Side-chain replacements in a minibinder against deoxyxylulose-5-phosphate synthase

The target was deoxyxylulose-5-phosphate synthase from Actinomycetes, possibly a single domain of it.

Target sequence: MRQRTHHVCLSCRKGFKRDLGAPAGPCPDCAEAMVEAGEQLAVPPRADRDAWRALTVVLGAGLRFHPECRCCNDGPGYRPRTMREVRERREEAARSGRPLAEVLAEPGPWARI

Starting design, 63 residues: HHNHHSKKLKNKLKEKIQDIIDRLTEIIDILNIAARQASGETAKIILEIIKILKIIILKLKKQ

The predicted pose of the binder on its target:
Amino acid sequence: MRQRTHHVCLSCRKGFKRDLGAPAGPCPDCAEAMVEAGEQLAVPPRADRDAWRALTVVLGAGLRFHPECRCCNDGPGYRPRTMREVRERREEAARSGRPLAEVLAEPGPWARI
Amino acid sequence: HHNHHSKKLKNKLKEKIQDIIDRLTEIIDILNIAARQASGETAKIILEIIKILKIIILKLKKQ
Repeated sequence: MRQRTHHVCLSCRKGFKRDLGAPAGPCPDCAEAMVEAGEQLAVPPRADRDAWRALTVVLGAGLRFHPECRCCNDGPGYRPRTMREVRERREEAARSGRPLAEVLAEPGPWARI
Repeated sequence: HHNHHSKKLKNKLKEKIQDIIDRLTEIIDILNIAARQASGETAKIILEIIKILKIIILKLKKQ
């Protein structure tokens, strides 16, 4: 299988492509442990600190960027890309008592915001 | 007593406290990632630390 995935270094704000199934290892640049984020991640530009902070929250909630079906090109579902969206969804999760991962992954507008 | 000066001091303190809350929240997000990648006892220790940080954040929000 030639499928590659993205490992990310949250300290350097860099993505590295690795073979699917490879264990997450140290960042080549800073040696900090990396996170396997998934094949479908659109790696943010290094200078976009807001997008990287949002990505950290999404990964911390347990969300990843894997397809459900490679043949169907079904992506990972919705993931917020800005801290403004993340903050709104954190507030909604707190209001509703729903798990953050569930609220972060819901597409479209929140009716209760 | 002068309500304007007291209000400015309270607002400055609230800004510092919110900054601390924001920093602790970032640490928790990173620790959640670490806990998911860790095994056994290491994961349990990280989850205990996260619990403590959440308690600290809650107390800071009551300031």

The binder lay against the target along its first helix. Its Glu26 and Asp29 formed salt bridges with target Arg53 and Arg90, respectively, and Asp29 also rested on Val57. Binder Asn32 sat against target Gly60, and Ile33 against Val35, Leu59 and Gly60. Farther along, binder Arg36 hydrogen-bonded to the target backbone at Gly60 and Ala61, as did Gln37 at Met34.

Nothing was measured at the bench; all structures and changes in binding are model predictions. Each step was compared with the parent, the best design up to that point.

The first step, I30R, made predicted binding stronger. Binder Ile30 had only grazed target Thr56. Arginine reached a target loop, where it lay against Leu10 and hydrogen-bonded to the Leu10 backbone and to Ser11. Its length and hydrogen-bond donors probably suited this polar spot. The variant became the parent.

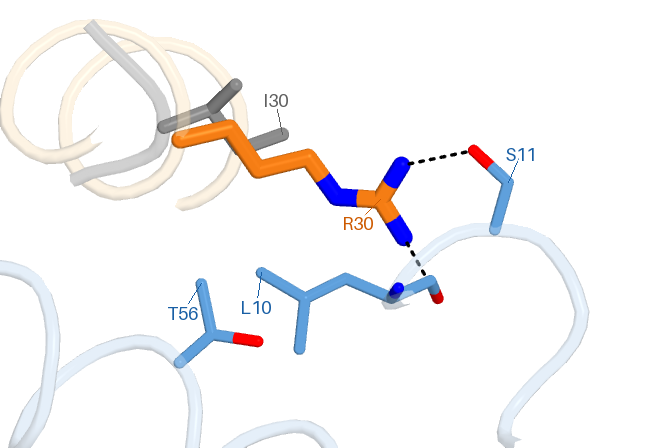
I30R, with the old side chain in gray, the new one in orange, and target Leu10, Ser11 and Thr56 in blue. Each close-up shows one of several predicted models, with close polar atoms joined by dashes; the text counts only contacts that most of the models share.

Step 2 combined D29E and Q37I, and predicted binding was far weaker. In the parent, Asp29 bridged target Arg53 and Arg90, while Gln37 bonded to the backbone of Met34. The variant had no reliable docked position, so neither new side chain could be assessed, and the pair was dropped.

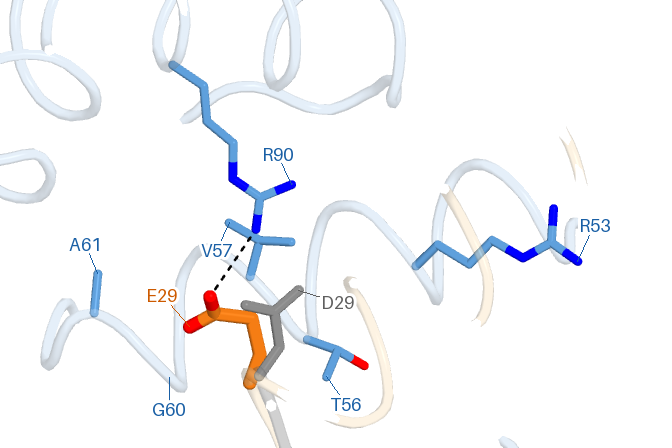
D29E with target Arg53, Thr56, Val57, Gly60, Ala61 and Arg90.

With E15Q and E26D in step 3, predicted binding weakened. Binder position 15 made no lasting contact as either residue. Glu26 had lain along target Arg53 and paired with its charge, whereas the shorter aspartate only brushed Arg53 and Thr56. Packing against Thr56 also passed from binder Ile33 to Asp29. The lost salt bridge was the likeliest cause, though neither replacement was tried alone. The parent stayed.

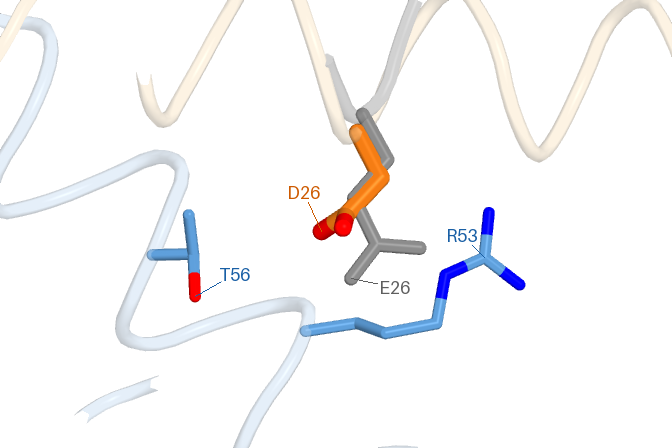
E26D with target Arg53 and Thr56.

Step 4 took D29E alone and gave much weaker predicted binding. Aspartate had held both target arginines and touched Val57; with glutamate, no convincing complex emerged. The charge was unchanged, which suggested that this parent accommodated the extra methylene poorly.

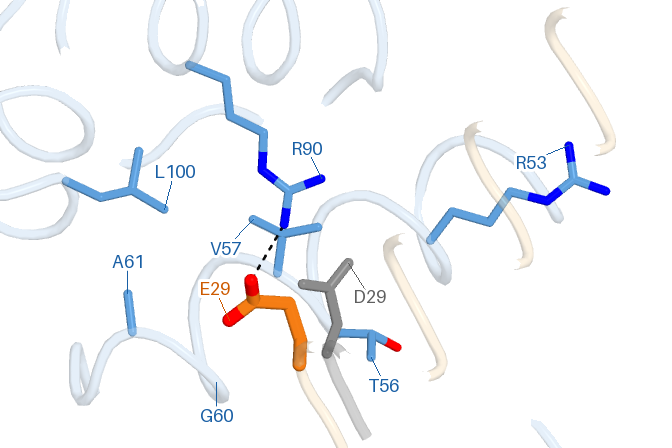
D29E with target Arg53, Thr56, Val57, Gly60, Ala61, Arg90 and Leu100.

Q37I alone, in step 5, also left predicted binding far weaker. Gln37 had packed against target Val35 and bonded to the Met34 backbone. An isoleucine side chain cannot make that bond, which may have mattered in this parent, but the placement was too uncertain to tell. Neither single replacement was kept.

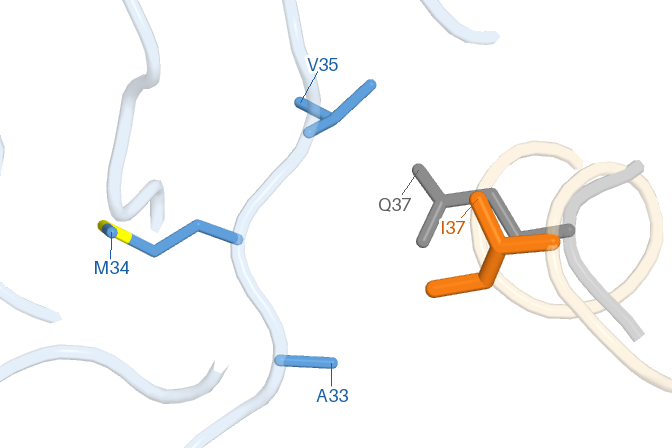
Q37I with target Ala33, Met34 and Val35.

Step 6 paired D22E with I33V, and predicted binding grew stronger. Binder residue 22 only skimmed target Arg53, before and after. Ile33 had touched target Val35, Thr56, Leu59 and Gly60; the smaller valine kept Val35 and Leu59 and picked up Leu10. It may have seated better among these hydrophobic side chains, although the credit could not be divided between the replacements. Both were carried into the new parent.

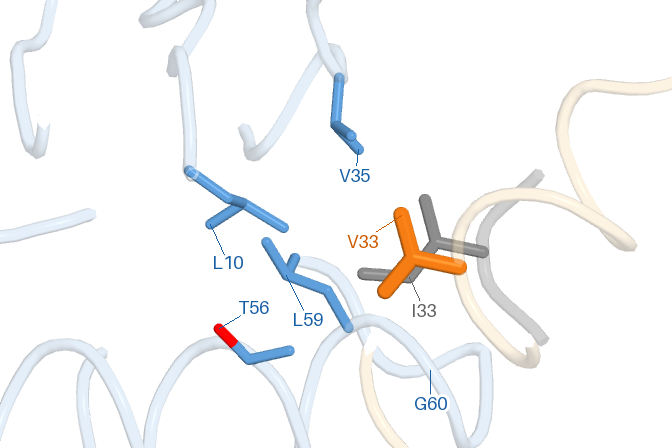
I33V with target Leu10, Val35, Thr56, Leu59 and Gly60.

R30D and N32T, in step 7, weakened predicted binding sharply and were discarded. In this parent, Arg30 packed against target Leu10 and Thr56, bonded to Ser11 and formed a salt bridge with Glu32, while binder Asn32 rested on target Gly60. The variant could not be placed with confidence. Aspartate would be expected to lose arginine's reach and bring a like charge near target Glu32, but N32T could also have contributed.

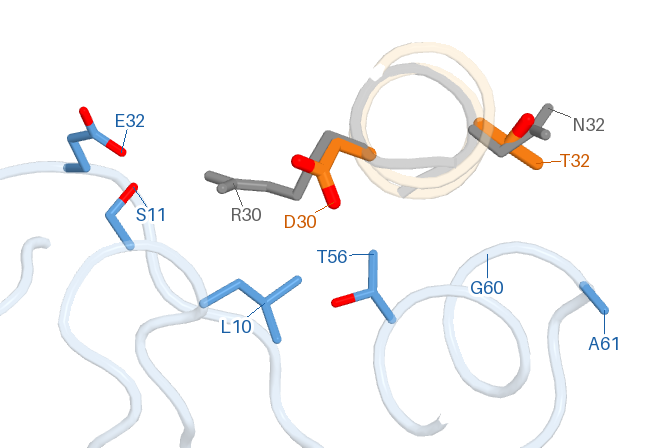
R30D and N32T laid onto the parent's pose, with target Leu10, Ser11, Glu32, Thr56, Gly60 and Ala61.

Step 8 applied D29E to the current parent, and predicted binding again came out far weaker. Asp29's salt bridges to target Arg53 and Arg90 gave way to an unresolved binding position. The replacements at 22 and 33 had not been enough to make glutamate acceptable, and aspartate stayed.

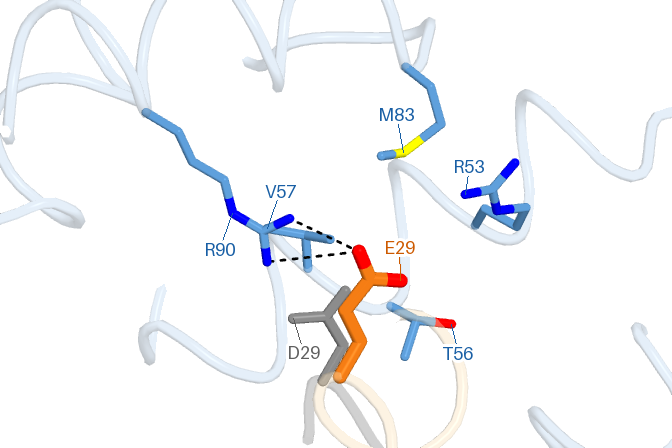
D29E with target Arg53, Thr56, Val57, Met83 and Arg90.

In step 9, N32T by itself produced much weaker predicted binding. Threonine still touched target Gly60, as asparagine had, but the binder shifted and its Arg36 lost the hydrogen bonds to the backbone of Gly60 and Ala61. Glycine lets a partner helix come close, and threonine's branch near the main chain may have disturbed that fit. Asn32 was retained.

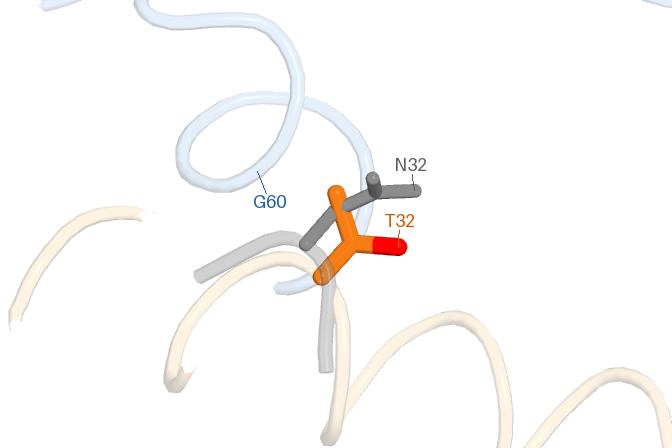
N32T with target Gly60.

Predicted binding was far weaker with E26A in step 10. Glutamate had given target Arg53 both a packing surface and an opposite charge. Alanine offers little surface and no charge, a plausible reason why no dependable pose was found. The parent was unchanged.

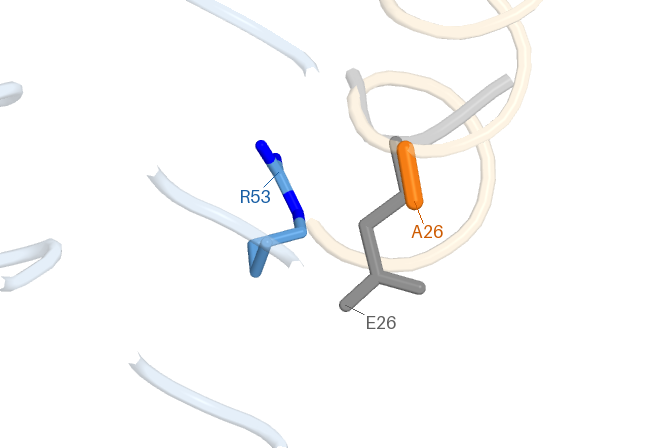
E26A laid onto the parent's pose, with target Arg53.

Step 11 introduced T25W and E26F, with much weaker predicted binding as the result. Binder Thr25 had been in only light contact with target Arg53 and Arg90, and Glu26 had paired with Arg53. The variant had no credible placement and was set aside. Two aromatic rings may have crowded the arginines, and the salt bridge from position 26 was no longer possible.

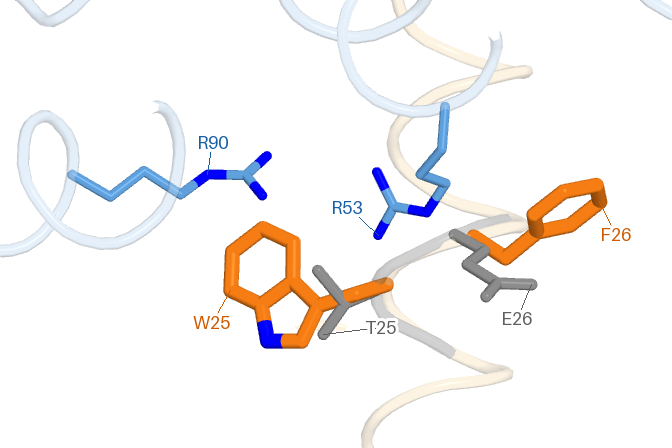
T25W and E26F laid onto the parent's pose, with target Arg53 and Arg90.

Step 12 brought D29E and Q37I together on the current parent, and predicted binding was stronger. Glu29 preserved aspartate's salt bridges to target Arg53 and Arg90 and its contact with Val57, and now also packed along both arginines. Ile37 gave up the bond to the Met34 backbone but stayed against Val35, a suitable hydrophobic partner. This variant became the parent.

The same pair had weakened predicted binding before Glu22 and Val33 were present, and D29E without Ile37 had done so even with them. The replacements therefore seemed to depend on one another, in a way the contacts did not explain.

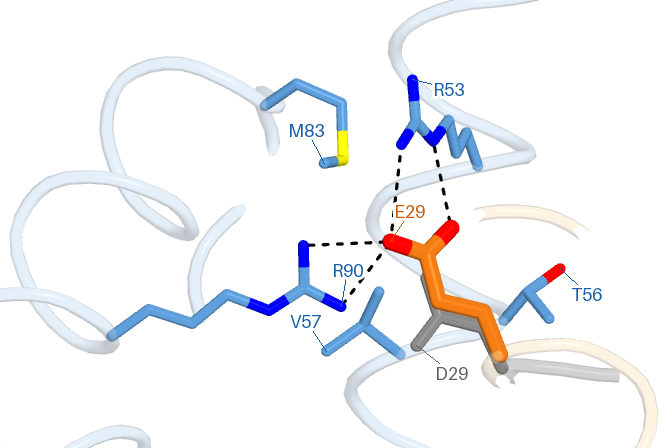
D29E with target Arg53, Thr56, Val57, Met83 and Arg90.

R30V, in step 13, made predicted binding far weaker, and no trustworthy pose remained. Valine could supply neither Arg30's hydrogen bond to target Ser11 nor its salt bridge to Glu32, and was probably too short to reach Leu10. Arginine stayed, in keeping with its earlier advantage over isoleucine.

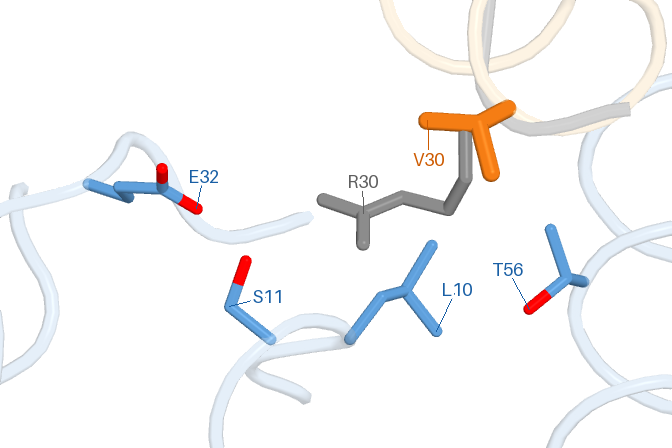
R30V laid onto the parent's pose, with target Leu10, Ser11, Glu32 and Thr56.

For E26Q in step 14, predicted binding was much weaker. In this parent, Glu26 packed against target Arg53 without a salt bridge, yet its nearly same-sized amide counterpart left the docking uncertain. Negative charge near this arginine-rich surface apparently mattered even without a direct ion pair, and Glu26 was kept.

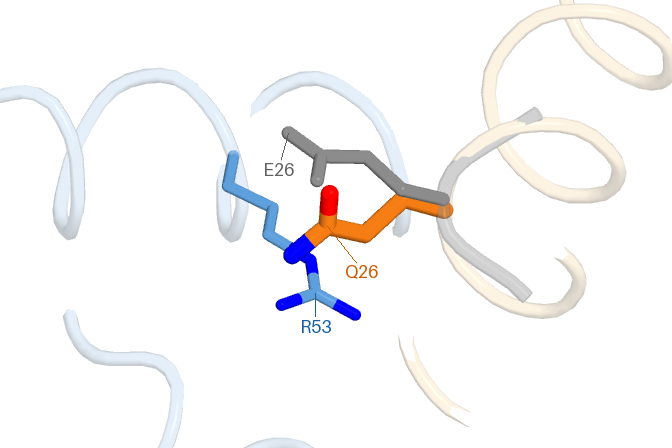
E26Q laid onto the parent's pose, with target Arg53.

Step 15, E29Y with N32D, yielded far weaker predicted binding and was not carried forward. Glu29 had engaged target Arg53, Val57 and Arg90, and Asn32 had lain on Gly60; the variant settled into no clear position. Tyrosine removed the acid between the arginines, while aspartate would have put a charge close to the target backbone. Either could have been responsible.

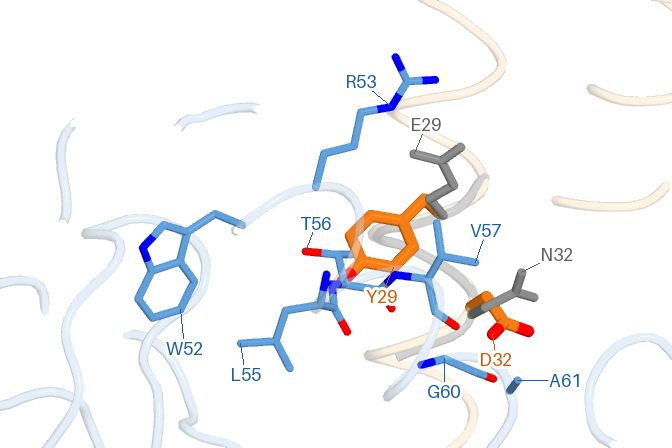
E29Y and N32D laid onto the parent's pose, with target Trp52, Arg53, Leu55, Thr56, Val57, Gly60 and Ala61.

T25R and E29Q, in step 16, greatly weakened predicted binding. Thr25 had sat at the edge of target Arg53 and Arg90, and Glu29 had bridged them. Adding a positive charge while removing a negative one probably made this patch repulsive, but no reliable complex was obtained and the two effects were not separated. The parent stood.

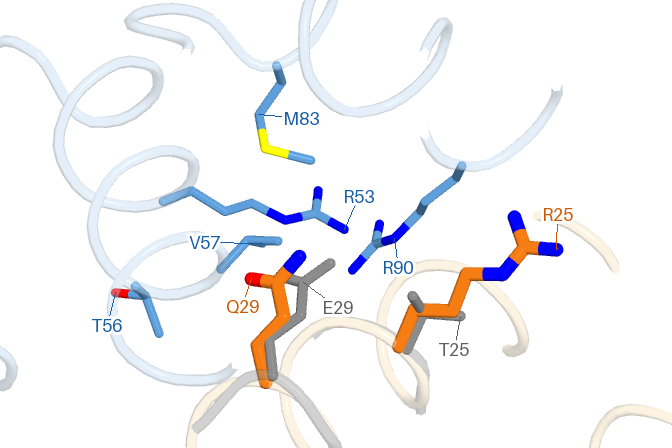
T25R and E29Q laid onto the parent's pose, with target Arg53, Thr56, Val57, Met83 and Arg90.

The best design overall was the one from step 12, carrying D22E, D29E, I30R, I33V and Q37I. Its predicted binding was far stronger than that of the starting design, and its interface was modelled with confidence. In that model, binder Glu22 formed salt bridges with target Arg53 and Arg87, and Val33 touched Leu10, Val35, Thr56 and Leu59.

Final design: HHNHHSKKLKNKLKEKIQDIIERLTEIIERLNVAARIASGETAKIILEIIKILKIIILKLKKQ

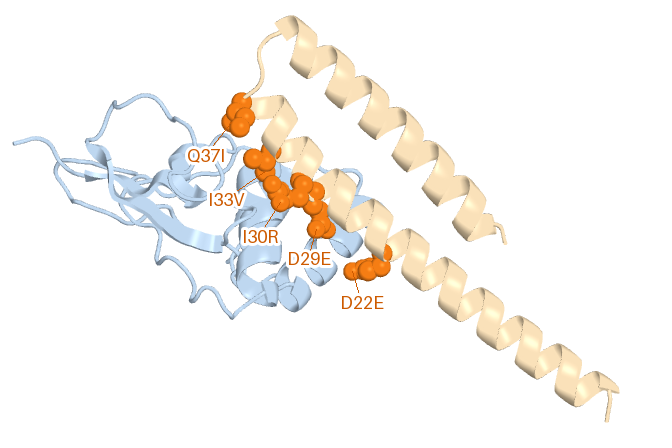
The whole final complex, with the target in pale blue, the binder in pale orange and the side chains that differ from the start as orange spheres.

For this target, the predictions favored a helix presenting acids at binder positions 22, 26 and 29 to target Arg53, Arg87 and Arg90. Glutamate was preferred at 26. At 29, aspartate served well, and glutamate improved on it only in the company of Glu22, Val33 and Ile37. Position 30 favored arginine, long and positive enough to reach target Leu10, Ser11 and Glu32. Compact hydrophobic residues at 33 and 37 covered the patch around target Val35, though isoleucine at 37 helped only within that same combination. Asn32 fitted closely against target Gly60, beside the backbone hydrogen bonds from binder Arg36, which was never varied.

The predictions argued against losing the charge at binder positions 26 or 29, shortening 26 or 30, and placing threonine at 32. Bulky or positive residues at 25 and aspartate at 32 also fared badly, but were seen only alongside other replacements. Even a conservative replacement could be favored in one parent and disfavored in another, so each needed judging together with its neighbors.